# Fitting a minibinder to a Bacillales O-linked GlcNAc transferase

A phenylalanine on one of the target's helices sits at the center of this site, with hydrophobic side chains from the binder gathered around its ring. Farther out, lysines and arginines meet the binder's acidic residues. The target is an O-linked GlcNAc transferase from Bacillales, possibly just one domain of it, and the binder is a helical protein of 86 residues.

Target sequence: MKLEQLFYSGQIHACFQRAQSEPDSPFAQQVIALYERYQLGNIPCYTERQEQTTERVDETYAEQDEVFAIREIKEEEQFAVSTRQLEERARNGSSVERAQSFFTQAQLFLFAHHYDESVHCFLQAVKYNPNKAVYYGLAAQTMQRLDHIPFEILGYLERAIELDDKNARWHWNRALILTELYKSLQQEAFLEQALIALEEALACCRAEQKSLRSAIENTLENMREYIF

Starting binder: DELEEILEEMLEVIDNEDFDDESLEELIELFAKFLEYLKENDLTVSDLTPNELFILVYVIQFFTDYEEEHGGDDDDDFWDVIFDFI

A model of the two together, with the target as the first chain:
């Protein structure tokens, strides 16, 4: 796959790896500069963590990465008691158990409209278990409620798709982000790849997912305005 | 309290000895109802009582454990509820 196609399709990590092998290409140099400017290399890779999913993580490492506690949602003694078990599991559990606790906490923050805290917890879940597509997918969609840049969001969707390439929602979200990039950067290649991603999303829809299919079809209809 | 009723119905589904695919579908429907109620009434998790919060945490952890044990397309339906909430 050509370097440009990787870039315009939102395969940001794959694009960066290929660009490093073509250092004289002006396009590759722009990709490398973009990747470094936005620190896209900080997105966890599932292959780096797979062997450690059942092991305890270094407690120093875990303590360093914790920014907040679930009781920040509501400062009541009874509320803190309600969430204490989650916090204990996040500190003292196996790598998988810690990830599950952070994933639960991320959802609680999400339902409290604390989107920054939610994203942080999803990223902790990914850190302790990098093999769950839904961790990356929910992180990516929650980031869209914040000021995260489209290329960062695409990096998380790229990982979700690598783990589960038959999920309609990952491809649909990729198409939405590529459409946003088309609107802001005016490069037709983003629109072309967004349409391909929508076709992939429809192909992944199960027969019983009628509401999801309808939402994707509406997205496709809206995007046809940009073609003509 | 409508939130408490929805959450307690989820517990009843979970506490069934014969938790099966129909139970999972019912749990997903109740969870969607819970999130929809929050959204329609402009409520958040911070409006829950401590008991309601315990139930919610238990339900989320139950589904997470269930997904680890069974895996499959049914898990996508549960997460779709959360995606639709966002």
């Amino acid at each position: 796959m050509k370097l440009e196609q990787l870039f315009y399709s939102g395969q940001i990590h794959a694009c960066f790896q290929r660009a490093q092998s073509e250092p004289d290409s002006p396009f590759a140099q722009q990709v490398i500069a973009l990747y470094e400017r936005y620190q896209l290399g900080n997105i966890p890779c599932y292959t780096e963590r797979q062997e450690q999913t059942t092991e305890r993580v270094d407690e120093t490492y875990a303590e360093q990465d914790e920014v907040f506690a679930i009781r920040e949602i509501k400062e009541e003694e009874q509320f803190a008691v309600s969430t204490r078990q989650l916090e204990e599991r996040a500190r003292n559990g196996s790598s998988v158990e810690r990830a599950q606790s952070f994933f639960t906490q991320a959802q609680l923050f999400l339902f409290a409209h604390h989107y920054d805290e939610s994203v942080h917890c999803f990223l902790q879940a990914v850190k302790y278990n990098p093999n769950k597509a839904v961790y990356y997918g929910l992180a990516a969609q929650t980031m869209q409620r914040l000021d995260h840049i489209p290329f960062e969001i695409l990096g998380y969707l790229e990982r979700a798709i690598e783990l589960d390439d038959k999920n309609a929602r990952w491809h649909w979200n990729r198409a939405l982000i590529l459409t946003e990039l088309y609107k802001s950067l005016q490069q037709e290649a983003f629109l072309e790849q967004a349409l391909i991603a929508l076709e992939e999303a429809l192909a992944c829809c199960r027969a019983e997912q009628k509401s999801l299919r309808s939402a994707i079809e509406n997205t496709l209809e809206n995007m046809r305005e940009y073609i003509f | 309290d409508e939130l408490e009723e929805i959450l307690e119905e989820m517990l009843e589904v979970i506490d069934n000895e014969d938790f099966d695919d129909e139970s999972l579908e019912e749990l997903i429907e109740l969870f969607a109802k819970f999130l929809e109620y929050l959204k329609e009434n402009d409520l958040t998790v911070s409006d829950l009582t401590p008991n309601e919060l315990f139930i919610l945490v238990y339900v989320i952890q139950f589904f997470t454990d269930y997904e680890e044990e069974h895996g499959g397309d049914d898990d996508d339906d549960f997460w779709d509820v959360i995606f639709d909430f966002i």

That central phenylalanine is the target's F111. A script chooses the replacements, and each variant is built on and compared with the working design, the best one so far. All structures and outcomes here come from a computer model's assessment of the interface, and none is measured.

## V45L and P50M

What happens when two binder residues grow? V45, in a loop, rests on the target's F111 and shares a backbone hydrogen bond with it. P50, in helix 3, touches the target's Q78 and bonds to S82 through its backbone.

Predicted binding is much weaker, and the model cannot place the binder reliably. Crowding in the loop or the loss of proline's rigidity could be responsible.

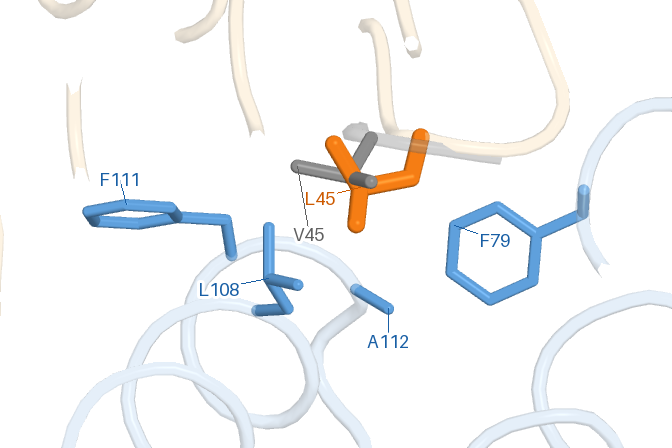
V45L near the target's F79, L108, F111 and A112, with the old side chain in gray, the new one in orange and target residues in blue. Throughout, dashed lines are the polar contacts of just the one model drawn; only those that persist from model to model count as bonds in the text.

## L35M and P50L

How does another pairing at the proline fare? The binder's L35, in helix 2, lies against F111, while P50 meets Q78 and S82.

The variant underperforms badly in silico. M35 still touches F111, and L50 contacts the target's K74, E76, Q78 and F79 but lacks the bond to S82. Both variants that remove the proline do poorly, which suggests it matters, though neither isolates it.

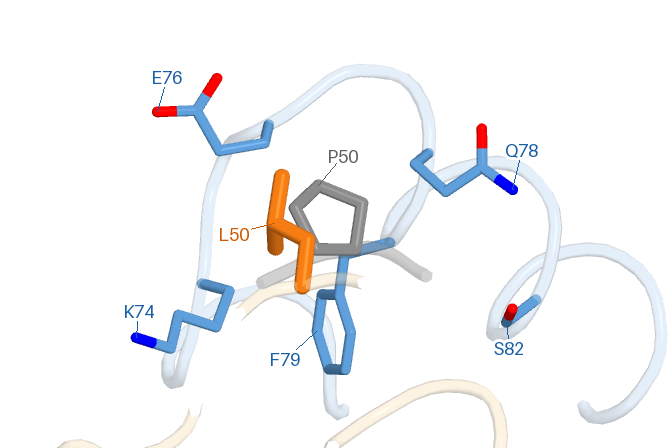
P50L beside the target's K74, E76, Q78, F79 and S82.

## F31N and L48Y

Can the binder give up one ring and add another? F31, in helix 2, presses on F111, and the backbone of loop residue L48 bonds to the target's K74.

Predicted affinity is far lower, with no trustworthy bound structure. Asparagine is probably a poor neighbor for F111, but the bulky tyrosine may share the blame.

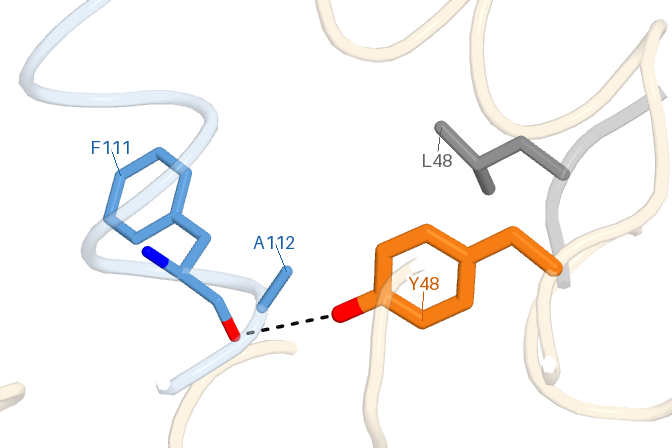
L48Y with the target's F111 and A112.

## S46E

What does a negative charge do in this loop? The binder's S46 hydrogen-bonds to K74 through its backbone.

Predicted binding is about the same. E46 bonds to the target's H114 instead, and V45 loses its backbone bond to F111, so gains and losses may cancel. The serine stays.

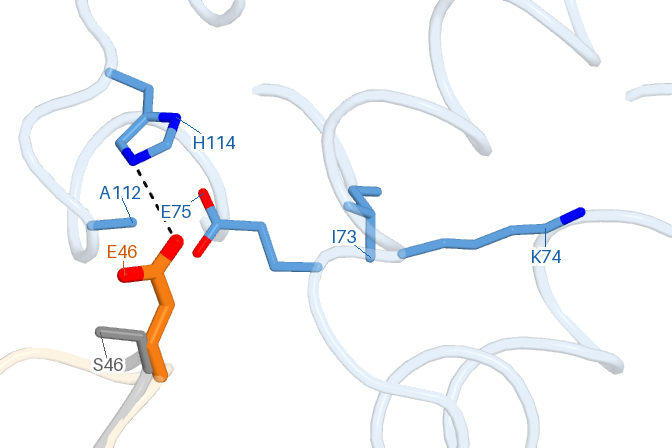
S46E among the target's I73, K74, E75, A112 and H114.

## I82N

Will an amide serve in place of isoleucine? I82, in the binder's helix 4, nestles against the target's Q107, F111 and L138.

This single replacement makes predicted binding much weaker and leaves the binder's position uncertain. The likely reason is that asparagine sheds water to enter a largely hydrophobic pocket and gets little in return.

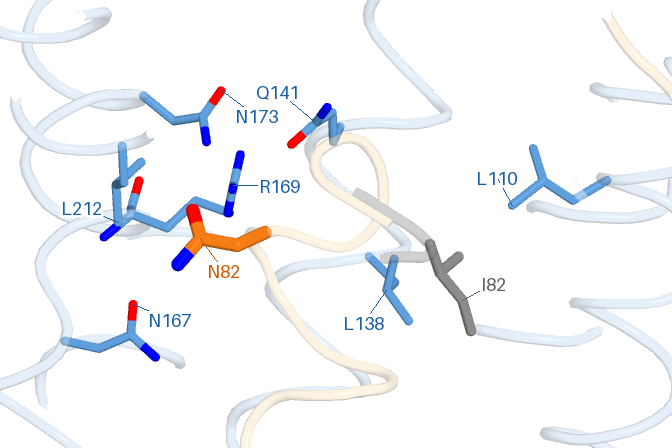
I82N, overlaid on the working design's pose, with target residues including L110, L138, Q141 and R169.

## I86F

How does a ring suit the binder's last residue? I86 touches the target's L110, Q141 and R145, and its backbone bonds to R145.

Predicted affinity is lower. F86 keeps that bond and lies against L110 and F111, but no longer packs with Q141 or R145. The binder's F54 also loses touch with S82. A flat ring seems to fit here less well than isoleucine.

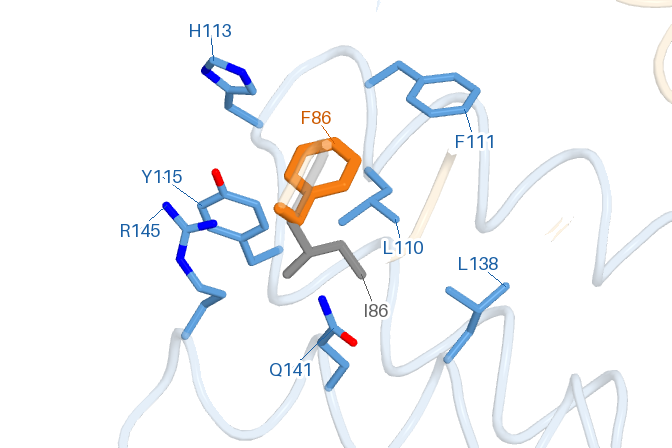
I86F with target residues including L110, F111, Q141 and R145.

## Q61S

What comes of shortening a residue at the margin? The binder's Q61, in helix 3, only grazes the target's L86, R89 and T104.

The variant underperforms by a wide margin in silico, and no dependable complex emerges. Such faint contacts do not explain the result, although serine's lower helix propensity might contribute.

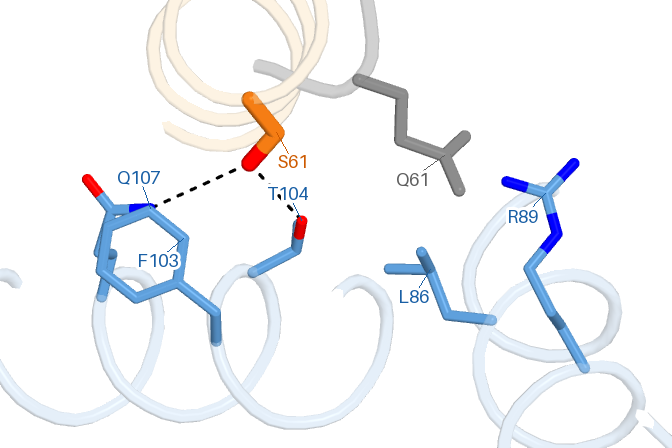
Q61S near the target's L86, R89, F103, T104 and Q107.

## S46D and F83W

How do an acid in the loop and a larger ring in helix 4 combine? S46 has its backbone bond to K74. The binder's F83 sits among the target's G137, L138, Q141, R169 and W170, with a backbone bond to Q141.

Predicted affinity hardly changes, and neither replacement is kept. D46 only brushes the target. W83 reaches W172 and N173 but gives up G137 and the bond to Q141, while the binder's D73 and D76 lose their contacts with R206. The pocket appears to accept tryptophan at some cost nearby.

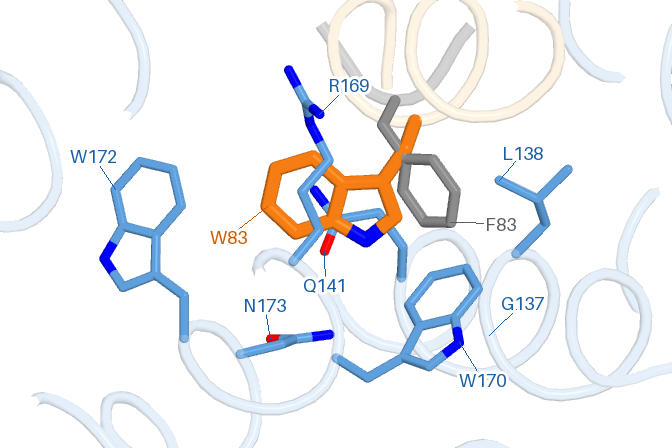
F83W with target residues including L138, Q141, R169, W170, W172 and N173.

## E67L and D77H

What do the outlying charges contribute? The binder's E67, in helix 3, forms a salt bridge with the target's K132, and D77, in helix 4, forms one with R206.

Predicted binding is weaker. Neither new side chain finds a lasting partner on the target. The missing charge pairs are a plausible cause, though their separate shares are unknown.

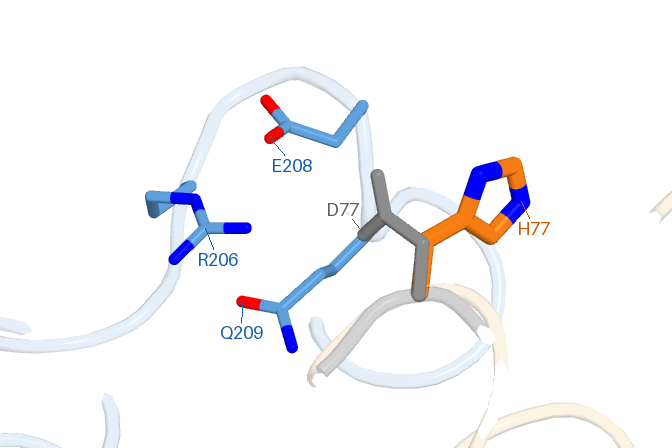
D77H near the target's R206, E208 and Q209.

## D80P

Can proline sit within helix 4? The binder's D80 lies against the target's R169 and forms a salt bridge with it.

In silico, the variant underperforms. P80 still touches R169 but cannot pair with its charge, and V45's backbone bond to F111 disappears. Proline also lacks the backbone NH a helix uses, so distortion may add to the cost.

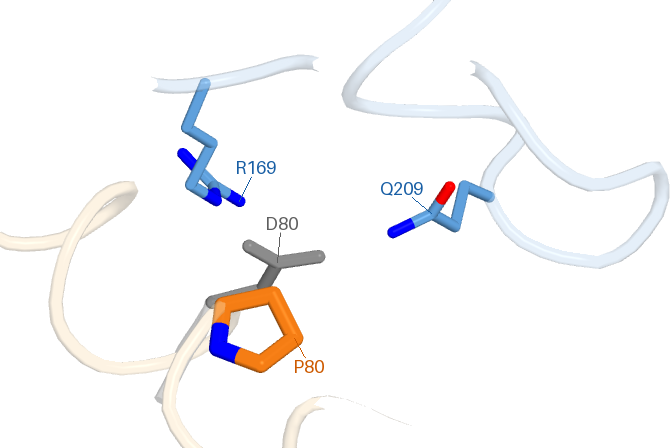
D80P with the target's R169 and Q209.

## L48M and F85M

What difference do flexible methionines make? The binder's L48 bonds to K74 by its backbone, and F85, in helix 4, leans on F111.

Predicted binding holds about level, and the working design stands. M48 keeps the backbone bond, and M85 touches both L110 and F111. Methionine appears able to cover for either hydrophobic residue.

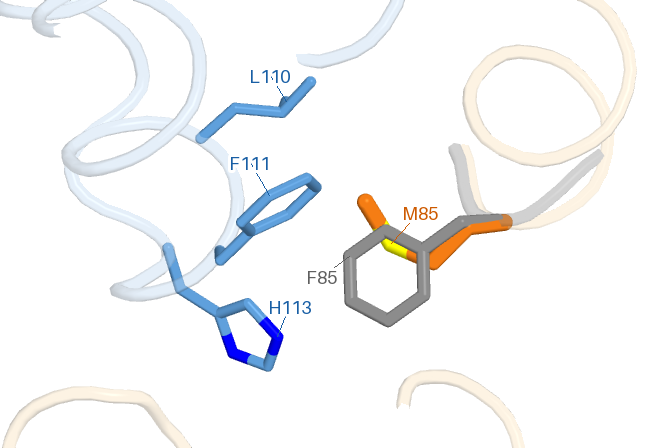
F85M beside the target's L110, F111 and H113.

## D77Y and I86S

How do two hydroxyl-bearing residues fare? The binder's D77 pairs with R206, while I86 rests on L110, Q141 and R145.

The pair has lower predicted affinity. Y77 merely skims R206 and E208. S86 keeps L110 and the backbone bond to R145, but swaps its other packing for a hydrogen bond to Q141. That bond probably cannot repay the lost charge pair and nonpolar surface.

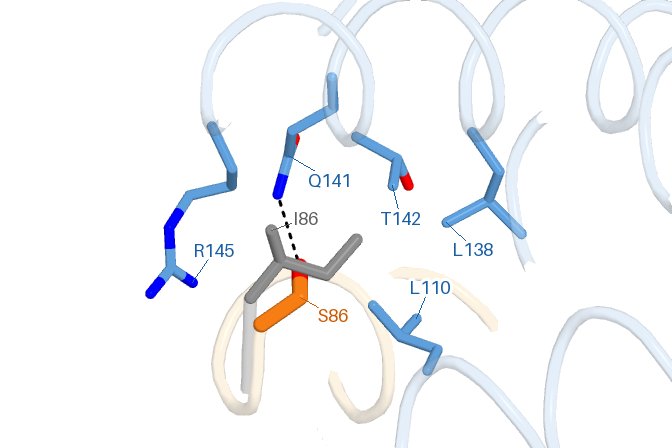
I86S with the target's L110, L138, Q141, T142 and R145.

## V57I and I60L

What follows from reshaping the hydrophobic face of helix 3? The binder's V57 touches the target's L108, and I60 touches T104 and Q107.

Predicted binding is stronger, and this variant becomes the working design. I57 stays on L108, while L60 keeps the old partners and adds L108 and F111. Fuller packing around the central ring is the likely reason, though neither replacement is tested alone.

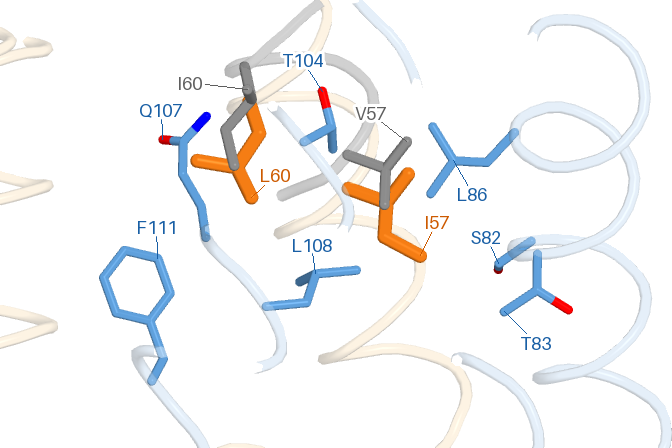
V57I and I60L with target residues including T104, Q107, L108 and F111.

## F83I

Does position 83 need a ring? In the new working design, the binder's F83 contacts V134, G137, L138, Q141, R169 and W170.

The two perform about equally in silico, so phenylalanine stays. I83 loses V134, G137 and the backbone bond to Q141 but holds the rest. Together with the tryptophan variant, this suggests a pocket that takes hydrophobic groups of several shapes.

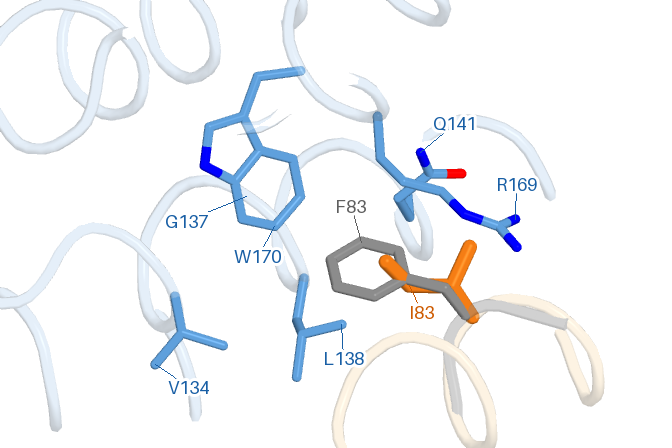
F83I among the target's V134, G137, L138, Q141, R169 and W170.

## S46L

What does a nonpolar side chain do at position 46? The binder's S46 now makes only glancing contact with the target's I73 and K74.

Predicted affinity is higher, and S46L joins the working design. Leucine settles against I70, I73, K74 and A112, and its backbone bonds to K74. It seems to cover a hydrophobic patch that serine and the two acids leave unused.

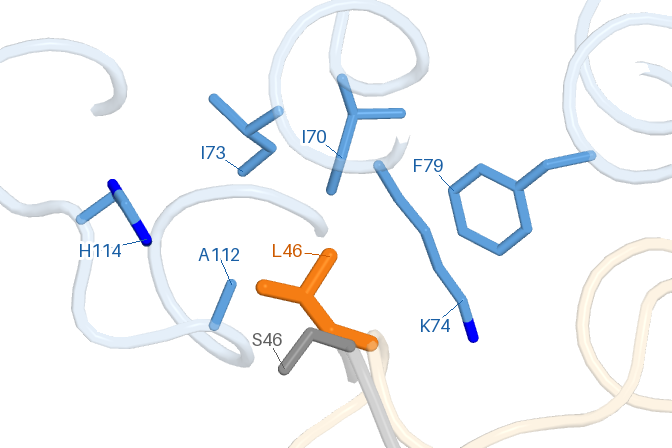
S46L with the target's I70, I73, K74, F79, A112 and H114.

## T64S

How much does one methyl group count? The binder's T64, in helix 3, rests against the target's Q100.

Predicted binding is far weaker. S64 makes no stable contact and the binder shifts, pulling L46 off I70, and P50 and L53 off S82. Serine may be too small to prop up this end of the helix.

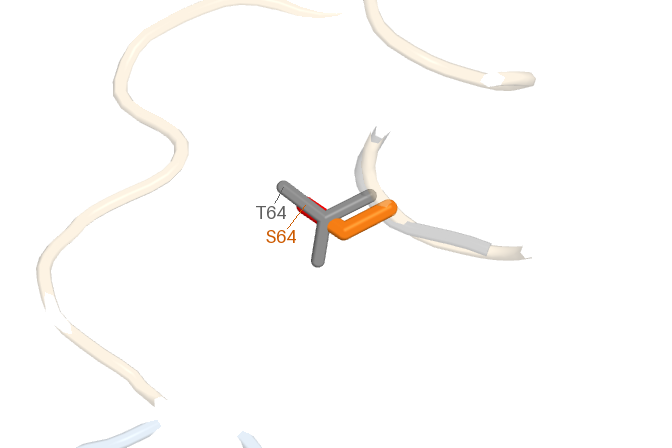
T64S, with the working design overlaid on the variant's pose and no target residues drawn.

## T64Q and F85Y

What happens with more hydrogen-bonding capacity at two sites? The binder's T64 meets Q100, and F85 now touches both F111 and H113.

Predicted affinity is essentially unchanged, so neither replacement is adopted. Q64 packs with Q100 and F103 and bonds to T104 and the backbone of Q100. Y85 stays on F111 and bonds to H113. These bonds may only replace ones otherwise made with water.

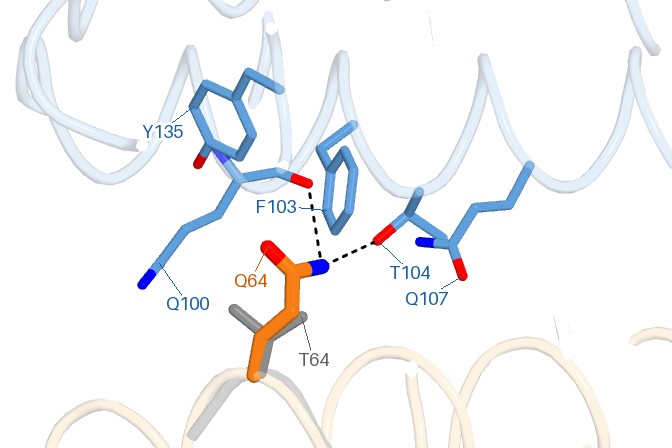
T64Q near the target's Q100, F103, T104, Q107 and Y135.

## What this target wants

The best design overall carries S46L, V57I and I60L. Its interface is modelled with confidence, and its predicted binding is much stronger than the starting binder's.

Final binder: DELEEILEEMLEVIDNEDFDDESLEELIELFAKFLEYLKENDLTVLDLTPNELFILIYVLQFFTDYEEEHGGDDDDDFWDVIFDFI

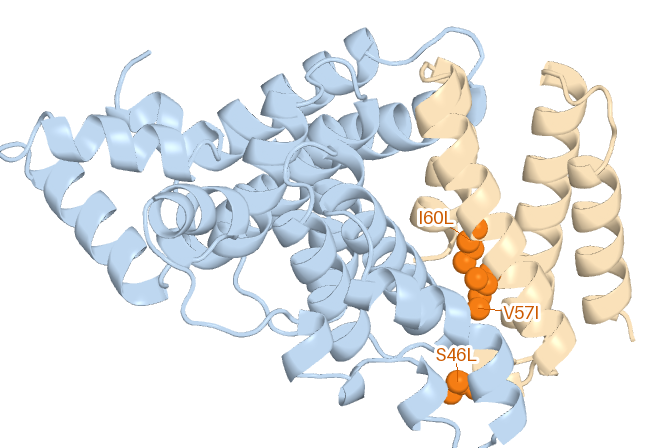
The final complex, with the target in pale blue, the binder in pale orange and the replaced side chains as orange spheres.

The predictions favor a close hydrophobic fit around the target's F111 and L108, supplied by the binder's F31, L35, V45, I57, L60, I82 and F85. They also favor leucine at 46, against the target's I70 and I73, and isoleucine over phenylalanine at 86. Positions 83 and 85 look more forgiving, provided the side chain remains large and mostly nonpolar.

At the rim, the predictions favor acids facing the target's basic residues: E67 and E68 for K132, D76 and D77 for R206, and D80 and D84 for R169. Position 64 appears to need enough bulk to reach Q100, which threonine and glutamine both have.

They argue against asparagine at 82, serine at 61 or 64, and proline at 80. Replacing F31, P50 or the acids at 67 and 77 also looks risky, though that evidence comes only from paired replacements. Extra hydrogen bonds bring no clear predicted gain in these variants, while both improvements come with added hydrophobic packing.